# Nanobody changes at a nuclease-domain interface

The target is Phage-Barnase-EndoU-ColicinE5/D-RelE like nuclease 2 domain-containing protein.

Target sequence: MRRLSDYADRDIRLTDERLEHIEQRSEMKGQIDRIEETLQKPDDIRKSEQDEDVFLYYRQYDETRVTEKYLLVVVKIGVDSPFVITAFYTDRIKSGTVVDVE

Starting nanobody binder, numbered sequentially: QVQLQESGGGLVQPGGSLRLSCAASGSTGRIAITGWYRQDPGKGRELVALIFDIGIEDYAGSVKGRFTISRDNAKNTVYLEMSSLKPEDTAVYYCNADVLRSGDTFEDFWGQGTQVTVSS

This is the structural model for those sequences.
Amino acid sequence: MRRLSDYADRDIRLTDERLEHIEQRSEMKGQIDRIEETLQKPDDIRKSEQDEDVFLYYRQYDETRVTEKYLLVVVKIGVDSPFVITAFYTDRIKSGTVVDVE
Amino acid sequence: QVQLQESGGGLVQPGGSLRLSCAASGSTGRIAITGWYRQDPGKGRELVALIFDIGIEDYAGSVKGRFTISRDNAKNTVYLEMSSLKPEDTAVYYCNADVLRSGDTFEDFWGQGTQVTVSS
């Protein structure tokens, strides 16, 4: 279990099970520092239109092991204990309600 | 308990198409992520595609533009449409359902797999 923080100083939990799920993609191995950096300094945050507790944190990276340049971190932020659902590199920012980072 | 039943595998020629199905039954609850993985003999399982209940799709780079994942909620079924198939797509394809329970607990369920063989 790791405790990460986001731009609003929320504790975001990354469980060992979720990390194992994320690392099934080889390009995500060893990427915990980028996952936390994306939570702390996102370029774009979207609130899911399908689940209002789910937020999509995006950060662009110049160097990845794939062609995709955005790291997406998907987080469930509820009343109790926020946690990472998944993370992966993507080319697209999904439509949704923009969340101000400031 | 969730049971996953894959179908649609088979033998096709290069350039051909197949559609895999993954039907979920049992105490499905909320399936947060459904996906397809594949495994070559002697290798580990490799992610092929995921579909999230929030409408996000994720594809491995080797299948982008050729494979499409989709979901039919009325049938509790996820599909993988495979086109422009290549010999390197030959593998056993496994369906996985990643079910979010209360809190942050996920349960994973796996099908038994369906063989896809791409050969001239």

All structures and outcomes here are computed predictions, not measurements.

## Variant 1

Binder Ile54, in the CDR2 loop, rests against target Gln50. How does Ile54→Asn compare in predicted affinity with the reference, initially the starting design?

Prediction: It falls short and is dropped. Asn54 only grazes the target, and binder Ile56 loses contact with target Leu56, suggesting that the polar side chain packs less well.

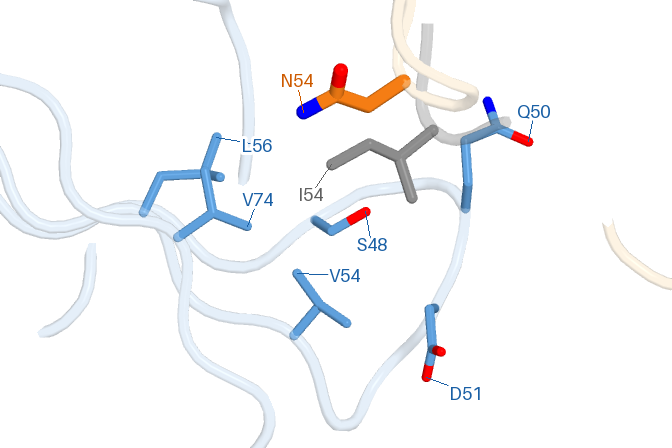
Ile54→Asn near target Gln50 and Leu56, with the old side chain gray, the new orange and target residues blue. Throughout, dashed lines are the polar contacts of just the one model drawn; a bond that most other predictions lack is treated as absent in the text.

## Variant 2

Binder Phe106, in CDR3, lies against target Arg18 and Phe83. Does predicted binding survive Phe106→Asp intact?

Prediction: Yes, essentially intact, and the reference stays. Asp106 forms a salt bridge with target Arg18, which may offset the lost ring and repulsion from target Glu17.

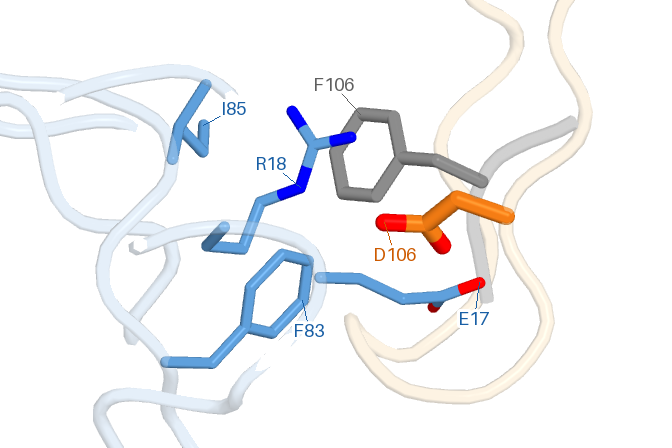
Phe106→Asp beside target Glu17, Arg18 and Phe83.

## Variant 3

Binder Phe52, in CDR2, contacts target Thr86 and Phe88, while binder Phe106 contacts target Arg18 and Phe83. Should I expect Phe52→Trp with Phe106→Asn to boost binding?

Prediction: No, expect a steep decline. No reliable bound arrangement emerges, so contacts cannot explain the loss or single out either change.

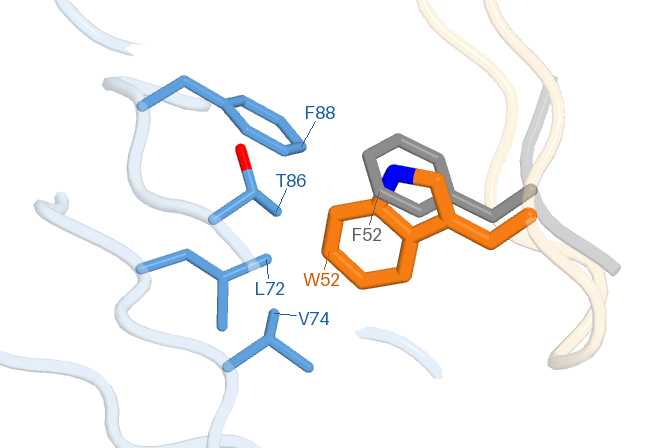
Phe52→Trp near target Val74, Thr86 and Phe88.

## Variant 4

Binder Ile56, in CDR2, touches target Leu56, Phe88 and Lys94. Does Ile56→Pro hurt predicted binding?

Prediction: No, it helps, and this variant becomes the reference. Pro56 keeps those partners and adds target Leu72. Binder Ile31 and Ile33 gain packing, although some other contacts disappear. Proline's rigid ring may shape the loop to suit this largely hydrophobic patch.

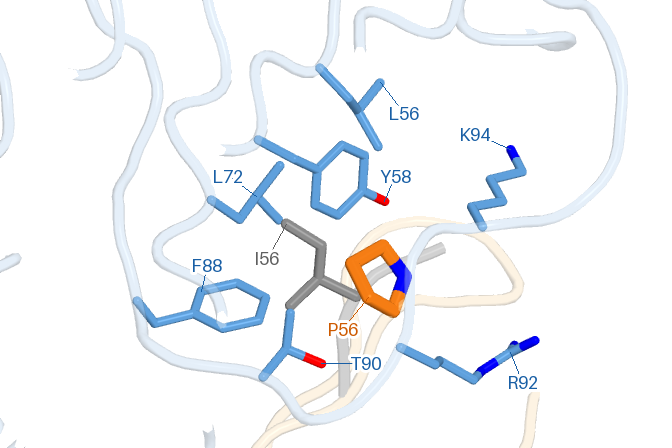
Ile56→Pro near target Leu56, Leu72 and Phe88, with the old binder overlaid on the new pose.

## Variant 5

Binder Pro56 meets target Leu56, Leu72, Phe88 and Lys94, and binder Phe106 covers target Arg18, Phe83 and Ile85. How does Pro56→Glu with Phe106→Tyr compare in predicted affinity?

Prediction: It falls far short of the reference, with no dependable placement. Charge in a hydrophobic patch could be costly, but the two effects cannot be separated.

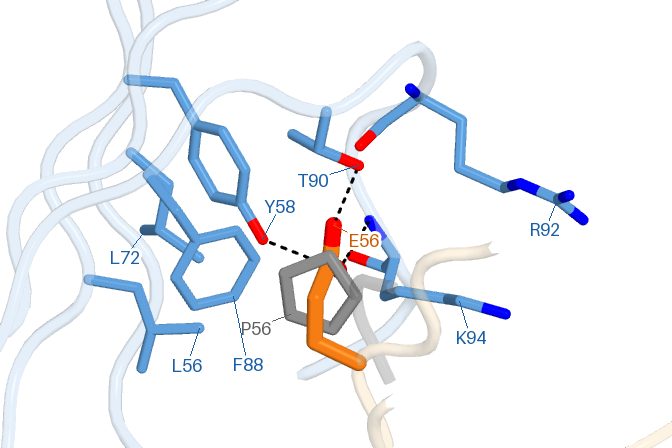
Pro56→Glu near target Leu56, Leu72 and Phe88.

## Variant 6

Binder Tyr59, in CDR2, only brushes target Glu68. Does modelled binding survive Tyr59→His intact?

Prediction: No, it weakens. His59 skims target Thr90, Arg92 and Lys94, while the binder shifts and its Ile31 and Phe52 leave target Val54. Tyrosine may help orient the binder despite little direct contact.

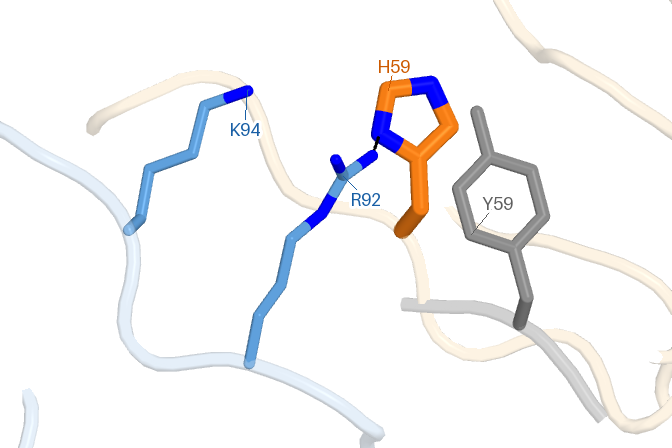
Tyr59→His near target Arg92 and Lys94, with the old binder overlaid on the new pose.

## Variant 7

Binder Glu57, in CDR2, forms a salt bridge with target Arg92. Should I expect Glu57→Leu to boost binding?

Prediction: No, expect a decline. Leu57 reaches target Phe88, but this hydrophobic contact apparently cannot repay the loss of the charge pair and of packing nearby.

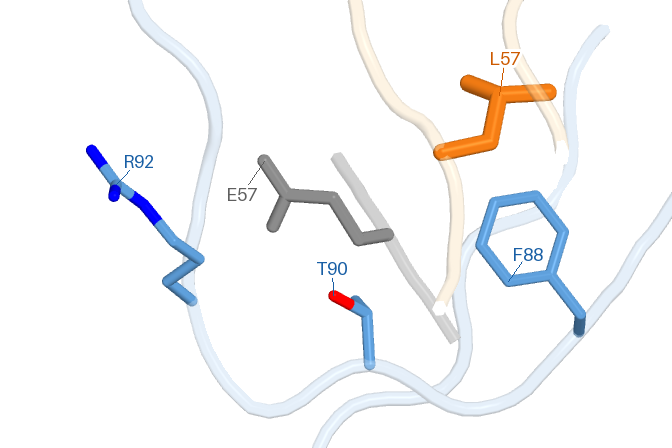
Glu57→Leu beside target Phe88 and Arg92.

## Variant 8

Binder Leu100, in CDR3, leans on target Phe83. Does Leu100→Asp hurt predicted binding?

Prediction: Yes, severely, leaving the binder's position uncertain. A carboxylate, which is costly to strip of water, probably suits the aromatic ring poorly.

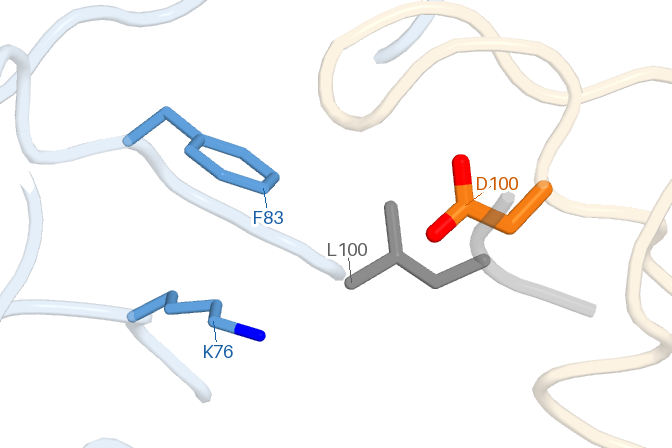
Leu100→Asp near target Lys76 and Phe83.

## Variant 9

In CDR2, binder Leu50 grazes target Arg25, and binder Ile54 now skims target Glu49, Arg92 and Lys94. How does Leu50→Ile with Ile54→Thr compare in predicted affinity?

Prediction: It falls far below the reference and yields no convincing complex. Such light contacts do not explain the loss, and neither change is tested alone.

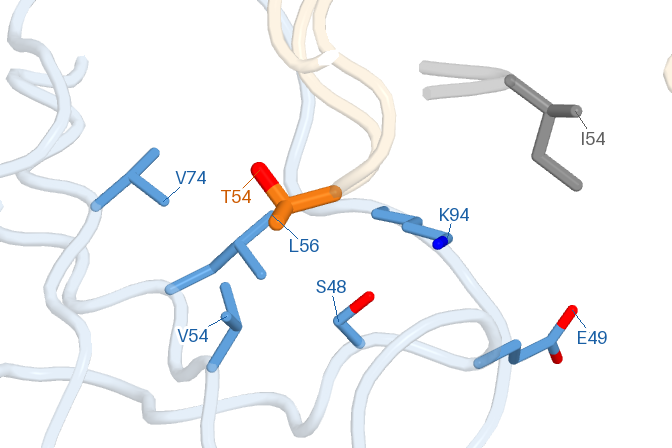
Ile54→Thr near target Glu49 and Lys94, with the variant overlaid on the earlier pose.

## Variant 10

Binder Phe106 sits against target Arg18, Phe83 and Ile85. Does predicted binding survive Phe106→Ile intact?

Prediction: No, it weakens sharply, and the new contacts are unresolved. Hydrophobicity alone seems insufficient, since branched isoleucine offers neither a flat ring nor aspartate's charge pairing.

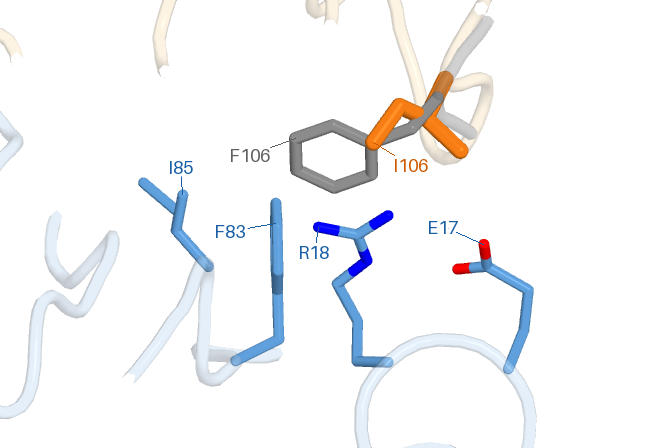
Phe106→Ile near target Arg18, Phe83 and Ile85, with the variant overlaid on the earlier pose.

## Variant 11

Binder Asp104, in CDR3, forms a salt bridge with target Arg13 and touches target Phe83. Should I expect Asp104→Asn to boost binding?

Prediction: No, expect a large decline, without a trustworthy bound structure. Asparagine is similar in size but neutral, so it may forfeit the bridge while adding nothing in return.

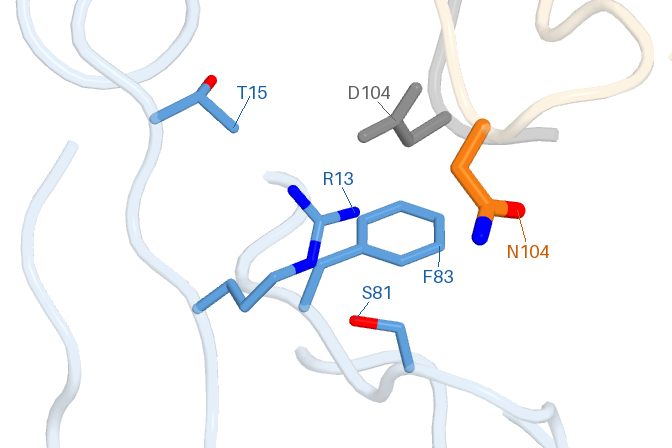
Asp104→Asn beside target Arg13 and Phe83.

## Variant 12

Binder Phe106 still contacts target Arg18, Phe83 and Ile85. Does Phe106→Met hurt modelled binding?

Prediction: Yes, greatly. Met106 touches the same residues, so its partners alone do not explain the drop. A flexible chain may fit less snugly than a ring, and binder Ile31 also loses its packing.

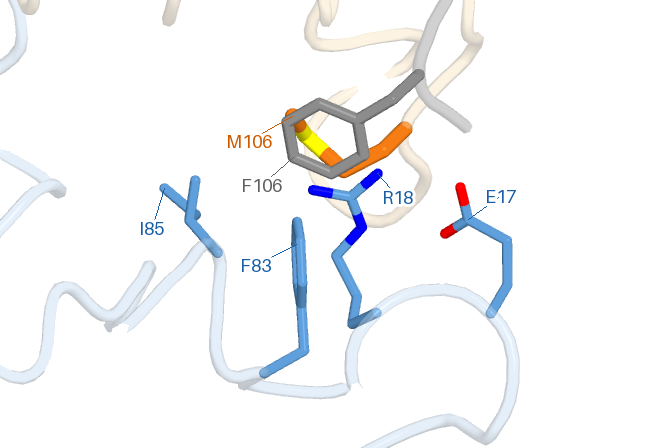
Phe106→Met beside target Arg18, Phe83 and Ile85.

## Variant 13

Binder Phe52 now rests on target Val54 and Val74, while binder Gly103, in CDR3, brushes target Phe83. How does Phe52→Leu with Gly103→Asp compare in predicted affinity?

Prediction: It far outperforms the reference, and both changes carry forward. Leu52 fits against target Val74, Thr86 and Phe88, and binder Arg30 regains a salt bridge with target Asp51. Asp103 makes no lasting target contact. The smaller leucine may seat CDR2 better, but its contribution is not isolated.

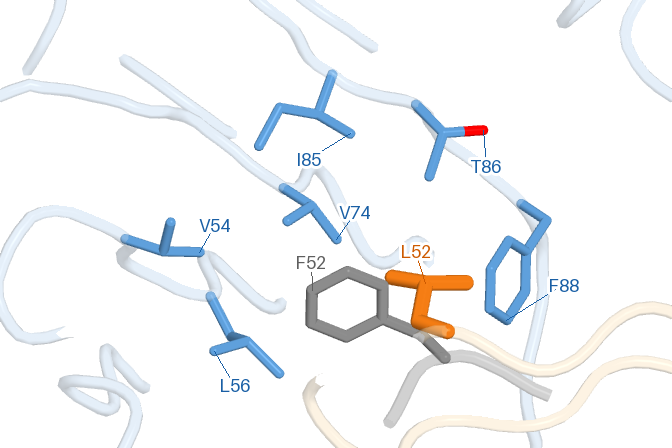
Phe52→Leu near target Val74, Thr86 and Phe88.

## Variant 14

Binder Asp58, in CDR2, pairs with target Arg25 and touches target Phe88, close to the like-charged target Glu27. Binder Asp98, in CDR3, pairs with target Arg18 and hydrogen-bonds to target His21, near target Glu17. Does predicted binding survive Asp58→Arg with Asp98→Glu intact?

Prediction: Yes, it is about the same, and the reference stays. Arg58 bridges to target Glu27 and Glu68, Glu98 keeps the pairing with target Arg18, and binder Tyr37 loses its hydrogen bond to target Gln24. Gains and losses may cancel.

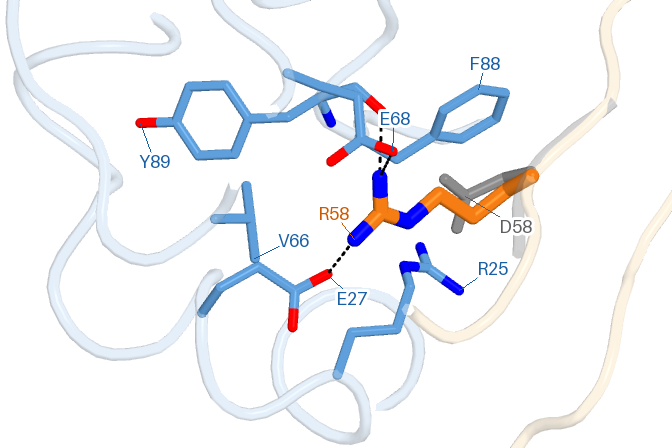
Asp58→Arg near target Arg25, Glu27 and Glu68.

## Variant 15

Binder Pro56 touches target Leu56, Leu72 and Lys94, and binder Phe106 touches target Arg18, Phe83 and Ile85. Should I expect Pro56→Phe with Phe106→Trp to boost binding?

Prediction: No, expect a steep decline. Both larger residues keep their partners, but binder Leu52 loses target Val74, Thr86 and Phe88. Added bulk at either position may prop the interface open.

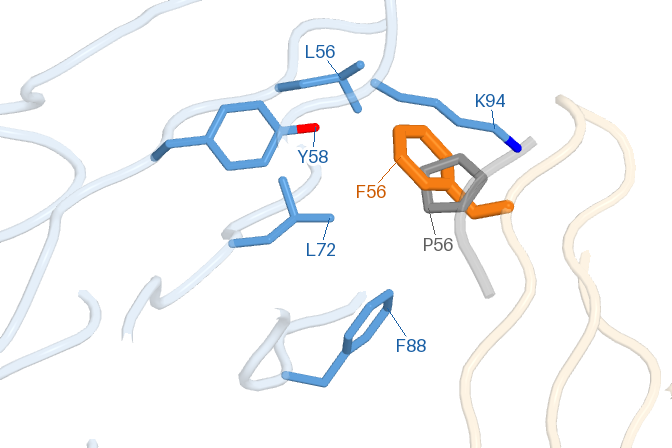
Pro56→Phe near target Leu56, Leu72 and Lys94.

## Variant 16

Binder Asp58 retains its salt bridge with target Arg25, beside target Phe88 and Glu27. Does Asp58→Tyr hurt predicted binding?

Prediction: No, it helps, and this variant becomes the reference. Tyr58 lies against target Arg25 and Phe88 and hydrogen-bonds to target Glu27. Ring packing and a hydrogen bond in place of repulsion plausibly outweigh the lost bridge.

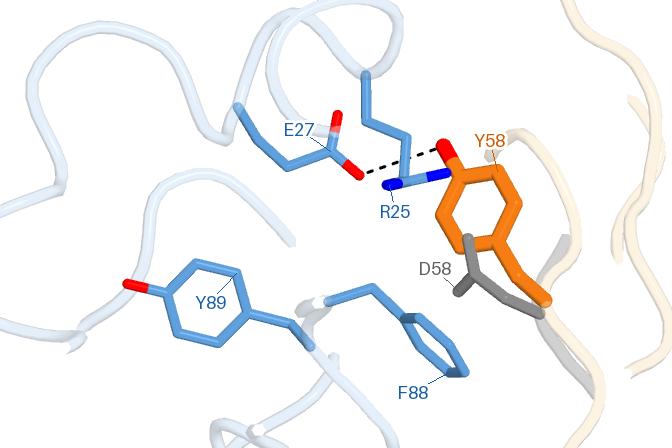
Asp58→Tyr beside target Arg25, Glu27 and Phe88.

## Variant 17

Binder Asp104 now touches target Phe83 without bridging to target Arg13. How does Asp104→Pro compare in predicted affinity?

Prediction: It matches the reference closely and is not kept. Pro104 contacts target Arg13, Thr15 and Phe83, and binder Asp103 pairs with target Lys76. The contrast with Asp104→Asn may reflect these new contacts and having no bridge to lose.

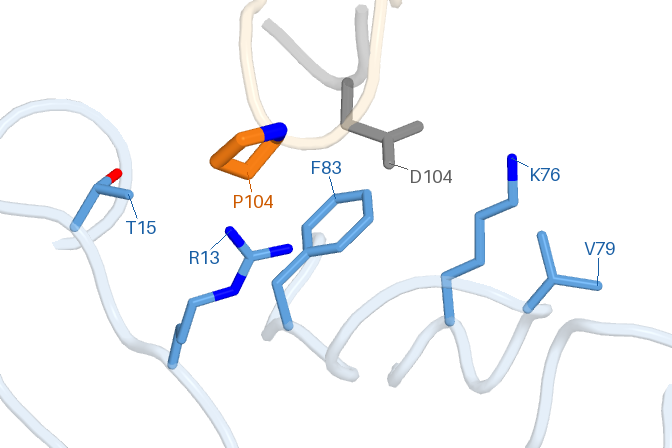
Asp104→Pro near target Arg13, Thr15 and Phe83.

## What this target wants from a binder

The best design carries Phe52→Leu, Ile56→Pro, Asp58→Tyr and Gly103→Asp. Its interface is confidently modelled, and its predicted binding is far better than the starting design's.

Final sequence: QVQLQESGGGLVQPGGSLRLSCAASGSTGRIAITGWYRQDPGKGRELVALILDIGPEYYAGSVKGRFTISRDNAKNTVYLEMSSLKPEDTAVYYCNADVLRSDDTFEDFWGQGTQVTVSS

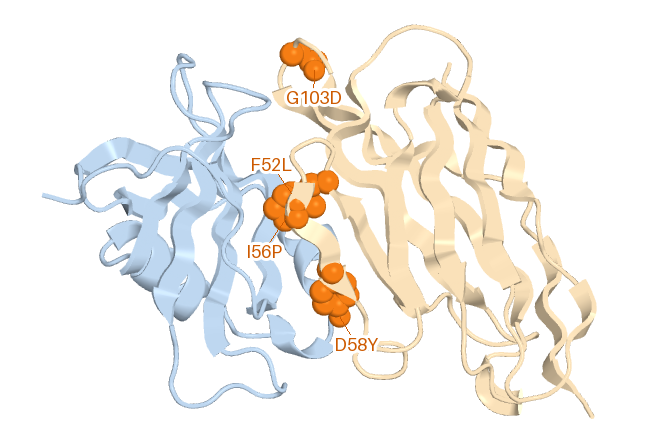
The final complex, with the target pale blue, the binder pale orange and changed side chains as orange spheres.

In CDR2, the predictions favor compact nonpolar residues against target Leu56, Leu72, Val74 and Phe88: binder Pro56, Ile54 and probably Leu52, whose gain comes only alongside Asp103. They also favor binder Tyr58, with a ring for packing and a hydroxyl for target Glu27, and keeping binder Glu57 and Tyr59.

In CDR3, they favor hydrophobic Leu100 and aromatic Phe106 around target Phe83. Aspartate at binder position 106 is tolerated in the starting design, where it pairs with target Arg18. Binder position 104 accepts aspartate or, in the final design, proline.

The predictions argue against aspartate at binder position 100, asparagine at 54 or 104, isoleucine or methionine at 106, and enlarging 56 and 106 together.